Student: The target is the small subunit of bacterial exodeoxyribonuclease 7: MSKEISSLSYEQARDELQEVVQQLEQQNVSLESSMALWERGEALAKHCEEWLSGARKKLDKASKERQTK

The starting design is a 78-residue minibinder: GDDDDEKDLWEELDDEEDELLRLRTRFKRLMNKRMKQGGPDSFPIFRRLRDRMDDMEKRERIFRRRRRERRRRRERRR

Co-folded model of the target and the binder:
């Protein structure tokens, strides 16, 4: 049973994505294991993208508020 | 000061995006290699992977386009 990605911090998700990529590079990975790694890696990448998008929106908002001073 | 700190945060976000894009590109190459290795009996699995990879590429293109637009705006704001 895999850990819920929504509970991971950005750094945790990014690090796990790196591990998924490293595991996929190994020659002894079965097709079934590759499928599972792909599915988790895609979900991790999506989580990272959503976090970065949210961080940018917050920073852009803060930047506009400071420039109106 | 405050303006320098904000610029550093934008650069950090851009760097993290670049790393994420590199990981996703490598991820795609590895999965394409696995699809070729699987042969005809793996076609249902490969079709499922192909569809997800296409979605990922579409999002990646949008992501890169938005990043270029933000960089141009920041360079002109000074």
């Amino acid at each position: 049973m895999s850990k819920e990605i929504s509970s991971l911090s950005y750094e945790q998700a990014r690090d796990e994505l790196q591990e998924v990529v490293q595991q996929l590079e190994q020659q002894n990975v079965s097709l079934e294991s590759s499928m599972a790694l792909w599915e988790r890696g895609e979900a991790l990448a999506k989580h990272c993208e959503e976090w970065l998008s949210g961080a940018r929106k917050k920073l852009d908002k803060a930047s506009k508020e400071r420039q109106t001073k | 000061g405050d303006d320098d700190d904000e610029k550093d945060l934008w650069e950090e976000l851009d760097d993290e995006e670049d790393e994420l894009l590199r990981l996703r590109t490598r991820f795609k190459r590895l999965m394409n290699k696995r699809m070729k290795q699987g042969g005809p009996d793996s076609f249902p699995i490969f079709r499922r992977l192909r569809d997800r990879m296409d979605d990922m590429e579409k999002r990646e293109r949008i992501f890169r386009r938005r990043r270029r637009e933000r960089r141009r705006r920041r360079e002109r704001r000074r």

How does it sit?

Tutor: The structures and outcomes here all come from a structural model, so they are plausible predictions that no measurement has confirmed. The binder lays two helices along the helical target. The first runs from target Leu59 and Arg66 to target Val21, Leu24 and Trp38. The second adds contacts around target Leu31, Met35 and Trp38, then runs back past target Arg56.

Student: Round one edits the binder with Glu6Thr and Leu23Gln. What happens?

Tutor: Glu6 touches target Leu59, hydrogen-bonds to Ser63 and forms a salt bridge with Arg66. Leu23 rests against target Leu17 and Gln18. The pair is predicted to be harmless, but is not kept. Thr6 hydrogen-bonds to target Arg66 and Gln23 still meets target Leu17, which may be enough to compensate.

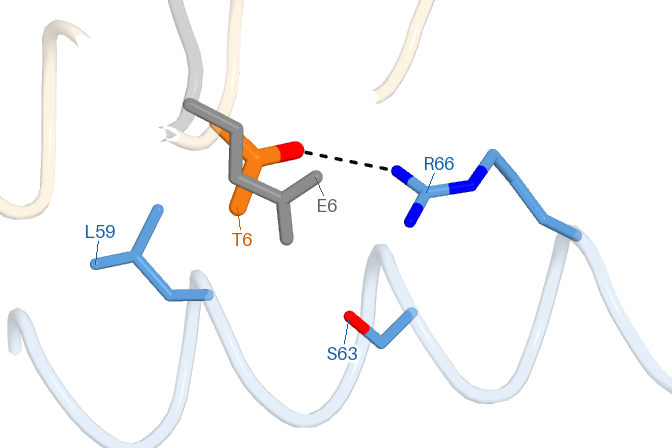
Glu6Thr is shown beside target Leu59, Ser63 and Arg66, with the old side chain gray, the new one orange and target residues blue. Each close-up shows one of several predicted models, with close polar atoms joined by dashes; the description keeps to bonds found in a majority of the models.

Student: What about Leu30Ile with Phe46Ile?

Tutor: Leu30 lies against target Leu24 and Glu25, and Phe46 against target Leu31. This variant scores above the start and becomes the working design. Both isoleucines keep those partners, while binder Met31 gains target Ser34 and binder Arg24 leaves target Ala45. The branched side chains may fit better, though the contacts don't show why.

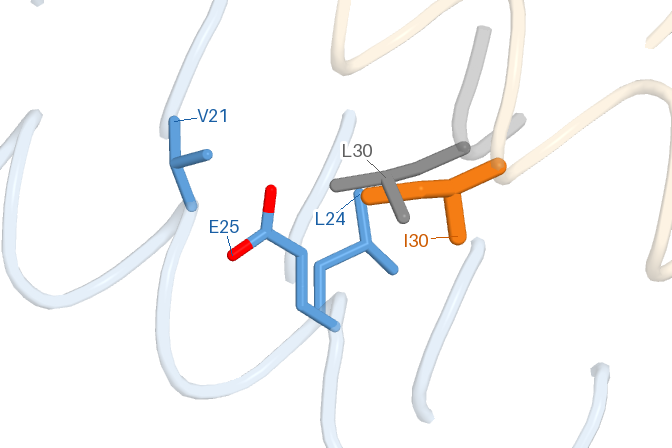
Leu30Ile is shown with target Val21, Leu24 and Glu25.

Student: And Trp10Phe with Arg70Lys?

Tutor: Trp10 covers target Arg56, Leu59 and Asp60, and Arg70 sits against that same arginine, positive beside positive. Predicted binding hardly changes, so the working design stays. Phe10 meets target Leu59, Asp60 and Ser63, while Lys70 only grazes target Arg56. A smaller aromatic ring seems adequate here.

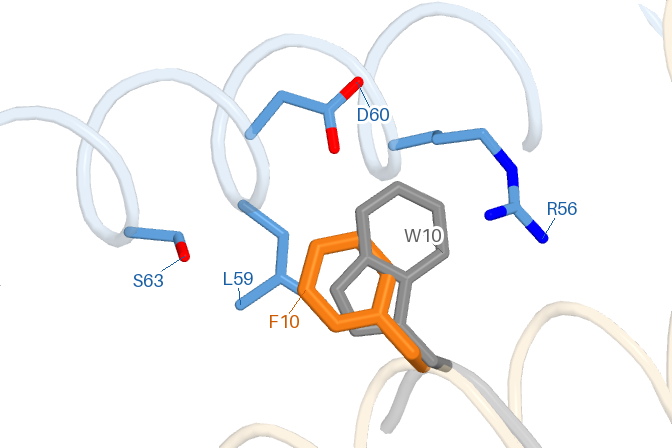
Trp10Phe appears among target Arg56, Leu59, Asp60 and Ser63.

Student: Round four combines Leu13Lys, Glu16Gln and Arg24Ser.

Tutor: Leu13 nestles against target Ala55 and Arg56. Glu16 hydrogen-bonds to target Tyr10, pairs with Arg14 and touches Leu52, while Arg24 bridges to target Glu42 and Glu49. The result is a large predicted loss, and the binder can no longer be placed reliably. Putting a charge into a hydrophobic contact while removing salt bridges could explain it, but no single edit can be blamed.

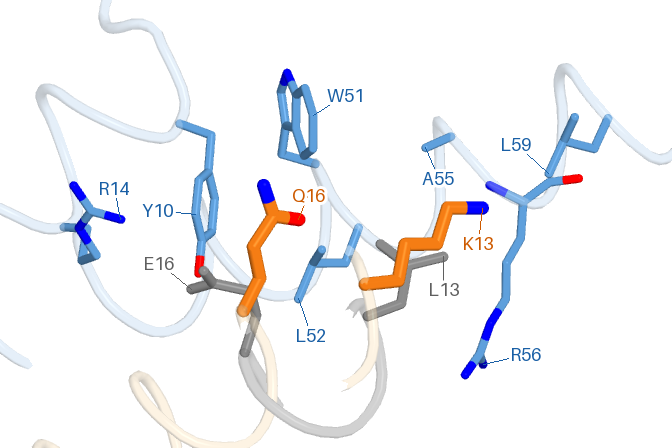
Glu16Gln and Leu13Lys are drawn with target Tyr10, Arg14, Leu52, Ala55 and Arg56.

Student: How do Asp2Ala, Glu6Asp and Leu20Gln fare?

Tutor: In the working design, Asp2 pairs with target Arg66, Glu6 touches target Ser63, and Leu20 sits on target Ala45 and Cys48. The variant scores about level and is set aside. Asp6 takes over the bridge to target Arg66, and Gln20 keeps target Cys48 while hydrogen-bonding to Tyr10. That bond may offset the lost hydrophobic contact.

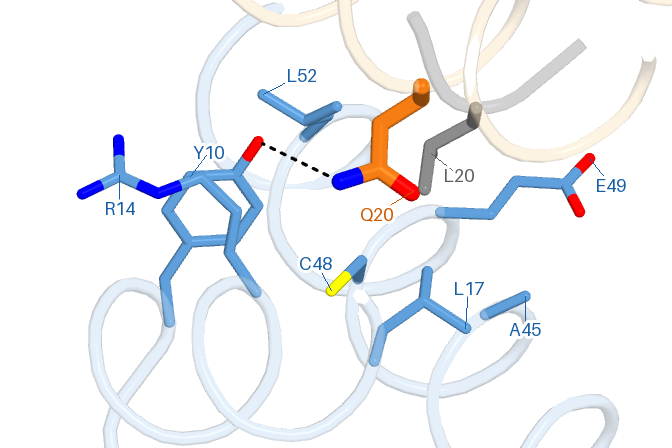
Leu20Gln is shown near target Tyr10, Ala45 and Cys48.

Student: Next come Glu16Pro, Glu17Asp and Arg34Tyr.

Tutor: Glu16 holds target Tyr10, Arg14 and Leu52, and Glu17 pairs with target Arg56. Arg34 hydrogen-bonds to target Ser34 and the backbone of Leu24 and Gln26. These edits are predicted to diminish binding sharply, leaving no trustworthy arrangement of the complex. Proline probably disrupts the first helix, and the other replacements may fail to reach their old partners.

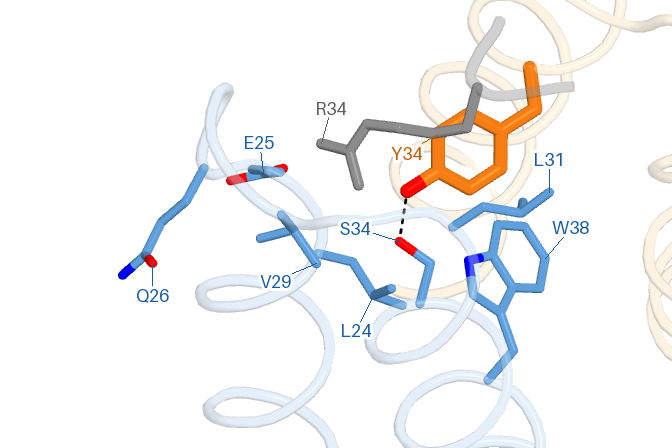
Arg34Tyr appears with target Leu24, Gln26, Leu31 and Ser34.

Student: What do Asp2Pro, Met56Leu and Arg59Lys do?

Tutor: Asp2 bridges to target Arg66, Met56 leans on target Trp38 and Glu42, and Arg59 pairs with that glutamate. Together the edits give a predicted gain and are carried forward. Leu56 keeps the methionine's partners, Pro2 and Lys59 make no lasting contact, and binder Glu6 picks up target Arg66. Perhaps the less flexible leucine suits the tryptophan surface, but this round doesn't isolate it.

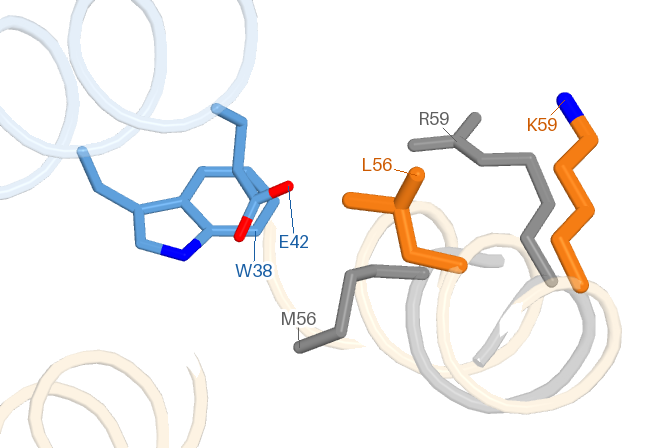
Met56Leu and Arg59Lys are shown beside target Trp38 and Glu42.

Student: Round eight tries Glu6Asp, Phe27His and Arg77Tyr.

Tutor: Glu6 meets target Leu59, Ser63 and Arg66, and Arg77 pairs with target Asp60. Phe27 occupies a hydrophobic patch formed by target Leu17, Val20, Val21, Leu24, Trp38 and Gly41. The variant scores far below the working design. Asp6 keeps its salt bridge, His27 hydrogen-bonds to target Glu42, and Tyr77 loses hold of the target. A polar ring in that greasy patch may be costly, as may the bridge lost at 77.

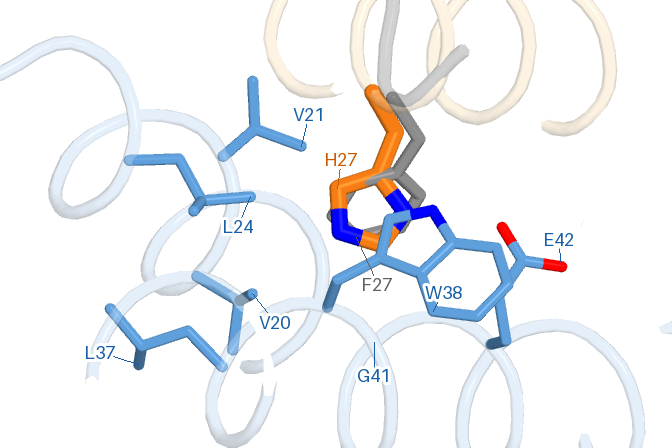
Phe27His is drawn among target Val21, Leu24, Trp38 and Glu42.

Student: Suppose Glu6Asp comes with Phe27Leu and Arg70Ser instead?

Tutor: Glu6 and Phe27 start with those same partners, and Arg70 lies against target Arg56. This combination is predicted to be harmless, though it isn't adopted. Asp6 pairs with target Arg66, Leu27 touches only target Val21, and Ser70 has no stable partner. Position 27 can apparently give up much of its contact when it stays nonpolar.

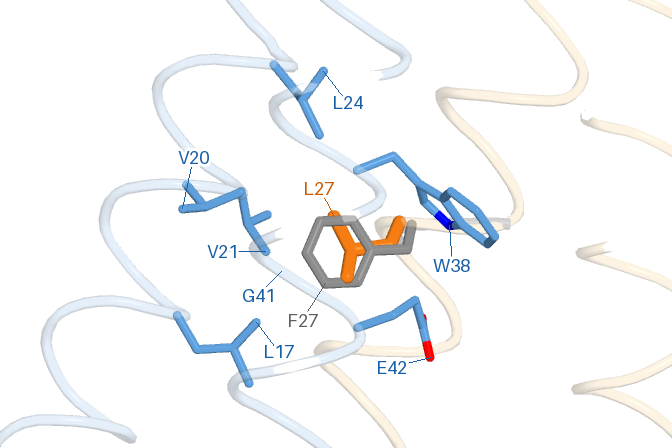
Phe27Leu is shown with target Leu17, Val21, Leu24 and Trp38.

Student: What of Leu9Gly, Glu17Lys and Leu49Pro?

Tutor: Leu9 contacts target Leu59, Glu17 pairs with target Arg56, and Leu49 rests on target Trp38. This is a much poorer predicted binder, with no dependable placement on the target. Glycine and proline probably weaken both helices, and lysine would face a positive charge.

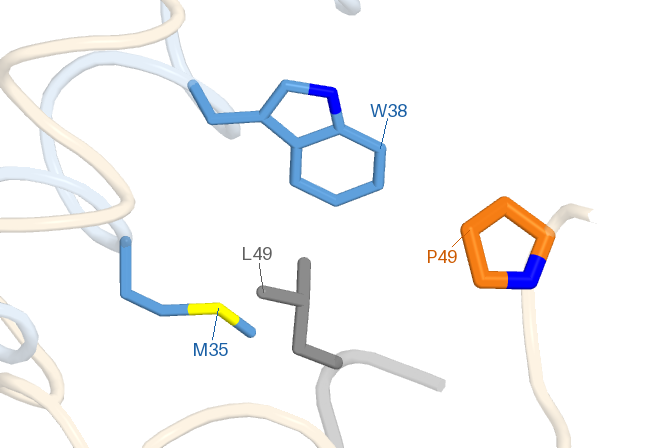
Leu49Pro, laid onto the earlier design's pose, appears beside target Met35 and Trp38.

Student: Round eleven brings Leu9Tyr, Leu13Phe and Glu16Phe.

Tutor: The leucines touch target Leu59, Ala55 and Arg56, while Glu16 engages target Tyr10, Arg14 and Leu52. The set is predicted to be very harmful. All three rings find contacts, but Phe16 cannot keep the hydrogen bond to target Tyr10 or the bridge to Arg14. Farther along, binder Arg26 and Met31 lose contacts too, so the added bulk may shift the helix.

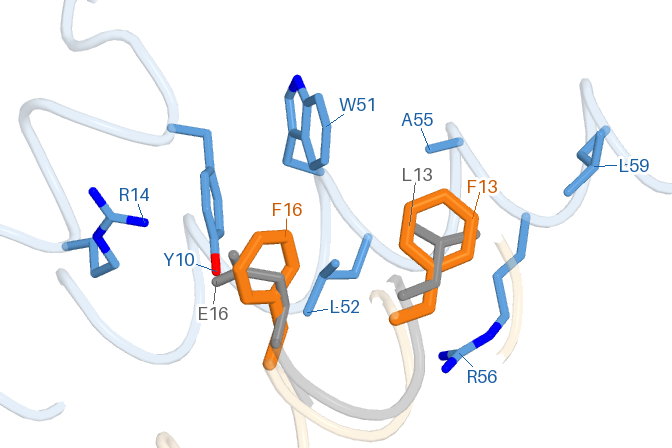
Glu16Phe and Leu13Phe are shown with target Tyr10, Arg14, Leu52, Ala55 and Arg56.

Student: How about Leu13Ile with Arg70Ser?

Tutor: Leu13 sits on target Ala55 and Arg56, with Arg70 close to that arginine's like charge. The pair is predicted to boost binding and enters the working design. Ile13 keeps both partners, and Ser70 hydrogen-bonds to target Arg56. Reduced repulsion may help, although binder Arg67 now approaches the same charge. Arg70Ser also appeared in the neutral ninth round, so isoleucine's shape may matter.

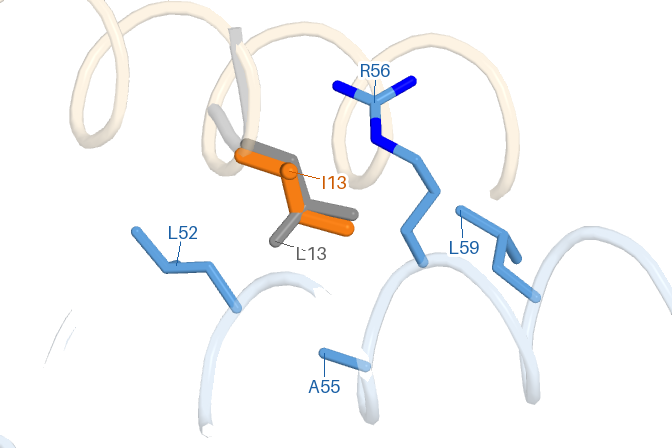
Leu13Ile is drawn beside target Leu52, Ala55, Arg56 and Leu59.

Student: Then Ile13Trp and Arg77Thr?

Tutor: Ile13 contacts target Ala55 and Arg56, and Arg77 now touches target Gln67. The predicted loss is large. Trp13 adds target Leu52, but binder Glu17 loses that residue, binder Glu6 leaves target Leu59, and Thr77 has no lasting partner. The big ring may wedge the helix away, though the edit at 77 could contribute.

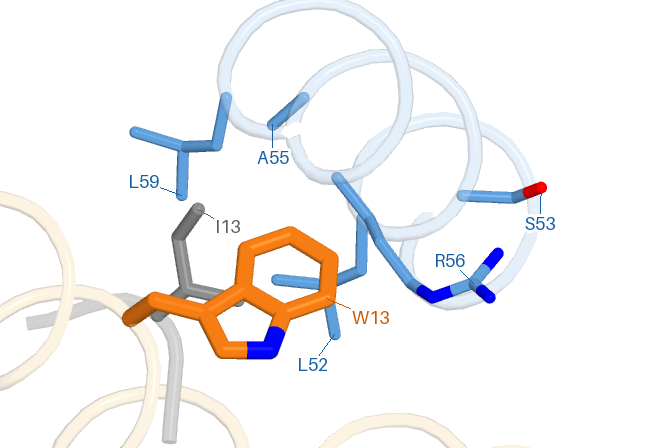
Ile13Trp appears with target Leu52, Ala55 and Arg56.

Student: Round fourteen pairs Glu19Arg with Phe63Leu.

Tutor: Glu19 just brushes target Gln18, and Phe63 lies against target Glu49. The variant scores well below the working design. Leu63 keeps its partner, but Arg19 lands beside target Arg14, where repulsion is a likely cost. Binder Arg52 also loses its bridge to target Glu39, and binder Ser70 its bond to target Arg56.

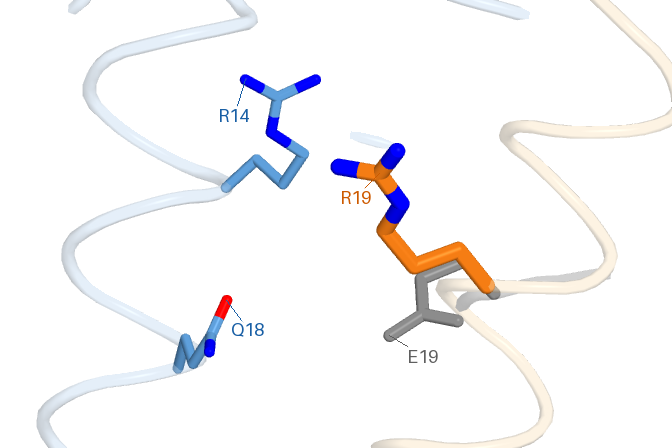
Glu19Arg is shown near target Arg14 and Gln18.

Student: What follows from Glu6Trp, Ile46Trp and Arg78Asp?

Tutor: Glu6 engages target Leu59, Ser63 and Arg66, Ile46 touches target Leu31, and Arg78 lies near target Arg66. The edits are predicted to diminish binding greatly. Trp6 lies across target Leu59, Ala62 and Arg66 without the polar bonds, Trp46 still meets target Leu31, and Asp78 sits free. Since smaller residues are tolerated at 6, bulk there or at 46 is a reasonable suspect.

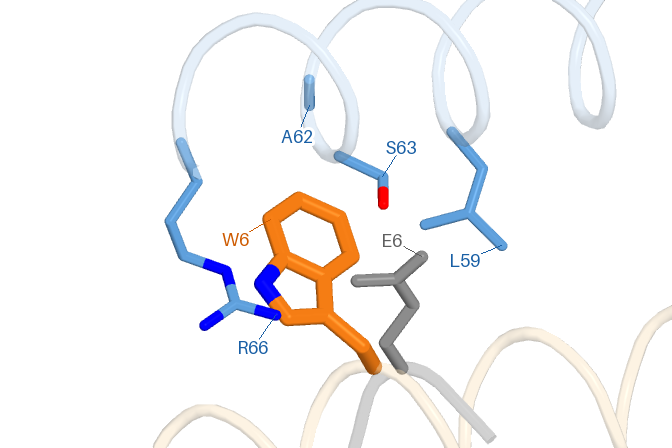
Glu6Trp is drawn with target Leu59, Ala62, Ser63 and Arg66.

Student: And Ile13Trp alongside Ile30His?

Tutor: Ile13 rests on target Ala55 and Arg56, and Ile30 on target Leu24 and Glu25. This makes a far poorer predicted binder, whose position is too uncertain for reading contacts. Both variants carrying Trp13 fare badly, which suggests crowding, and histidine may also weaken the hydrophobic contact at 30.

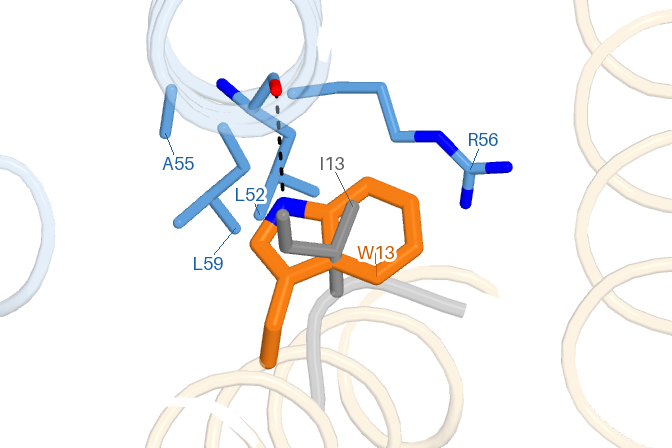
Ile13Trp is shown among target Leu52, Ala55, Arg56 and Leu59.

Student: Round seventeen has Glu19Leu and Phe27Tyr.

Tutor: Glu19 scarcely reaches target Gln18, while Phe27 fills the patch around target Val21, Leu24 and Trp38. The pair is predicted to be harmful and is dropped. Leu19 meets target Arg14, and Tyr27 hydrogen-bonds to target Glu42, as histidine does. Binder Met31, Phe63 and Ser70 lose contacts, so that new bond may come at the expense of the wider fit.

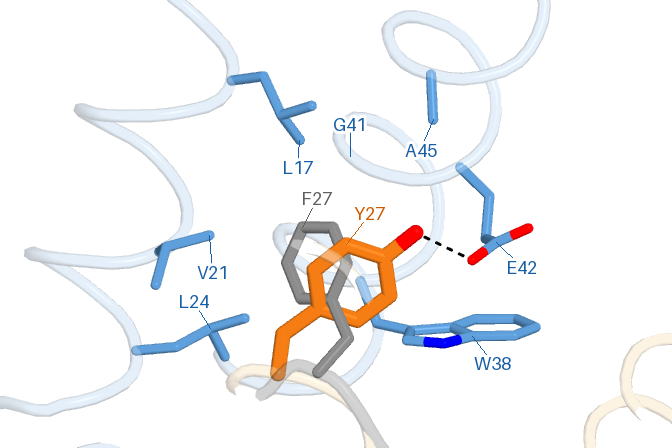
Phe27Tyr appears beside target Val21, Leu24, Trp38 and Glu42.

Student: What about Phe27Leu, Gly38Ala and Arg66Glu?

Tutor: Phe27 occupies the same patch, while binder Gly38, in the loop, and binder Arg66 have no regular target partner. The result is a large predicted gain and a new working design. Leu27 touches only target Val21, Ala38 grazes target Leu31, and Glu66 skims target Ser53 and Arg56. Binder Leu23, Arg24 and Arg34 gain contacts, while binder Asp14, Met31 and Ile46 lose some. Phe27Leu gives no gain in round nine's combination, so its companions may matter: alanine could steady the loop, and glutamate could ease the positive charge near target Arg56. The contacts alone don't explain a gain this size.

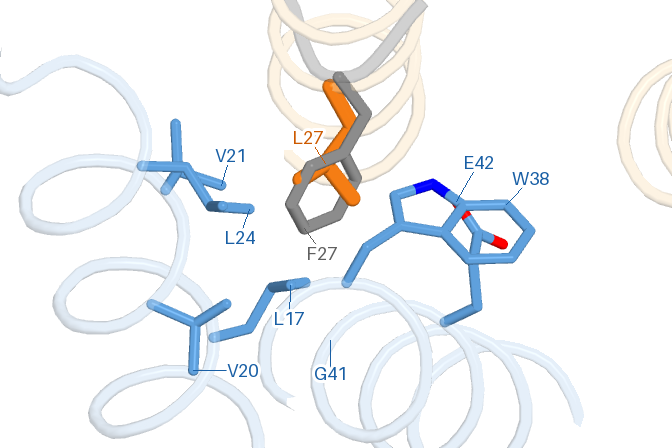
Phe27Leu is drawn with target Val20, Val21, Leu24 and Trp38.

Student: How do Glu6Asp and Leu9Ile compare?

Tutor: Glu6 bonds to target Ser63 and Arg66, and Leu9 touches target Leu59. The variant scores about even, and the working design is unchanged. Ile9 keeps its partner while Asp6 hardly reaches target Arg66, suggesting that the polar bonds at 6 are dispensable.

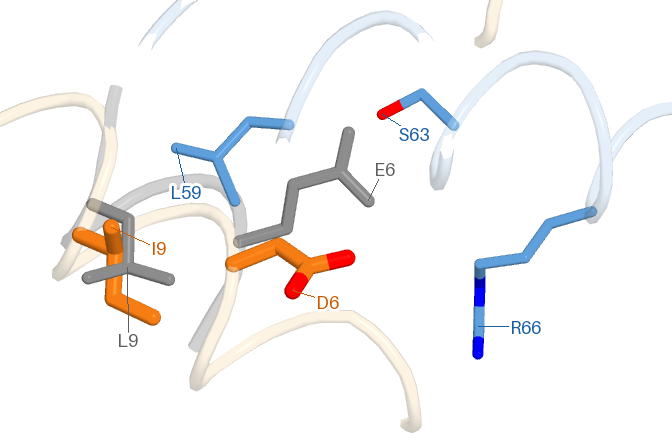
Glu6Asp and Leu9Ile are shown with target Leu59, Ser63 and Arg66.

Student: Which design is best overall?

Tutor: The one from round eighteen, which scores far above the start and has a confidently modelled interface. It carries Asp2Pro, Leu13Ile, Phe27Leu, Leu30Ile, Gly38Ala, Phe46Ile, Met56Leu, Arg59Lys, Arg66Glu and Arg70Ser.

Its sequence is: GPDDDEKDLWEEIDDEEDELLRLRTRLKRIMNKRMKQAGPDSFPIIRRLRDRMDDLEKKERIFRRERRESRRRRERRR

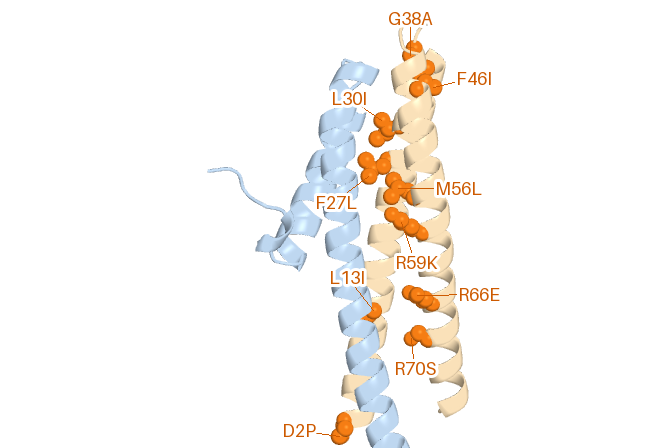
The whole final complex is shown with the target pale blue, the binder pale orange and side chains that differ from the start as orange spheres.

Student: So what does this target want from a binder?

Tutor: The predictions favor a stripe of medium-sized hydrophobic side chains along the binder's first helix: Leu9, Ile13, Leu20, Leu23, Leu27 and Ile30, with an aromatic ring at 10. Binder Met31, Ile45, Leu49, Met53 and Leu56 cover the region around target Leu31 and Trp38.

They also favor complementary charges beside that stripe. Binder Glu16 and Glu17 face target Arg14 and Arg56, while binder Arg24, Arg26, Arg52 and Arg77 face target Glu49, Glu25, Glu39 and Asp60, respectively. Binder Arg34 hydrogen-bonds to the target backbone, and position 6 accepts several modest polar residues.

Because the edits come in groups, the warnings are inferences. The predictions disfavor proline or glycine within the helices, large rings at 6 and 13, polar rings at 27 and 30, and added positive charge facing target Arg14 or Arg56.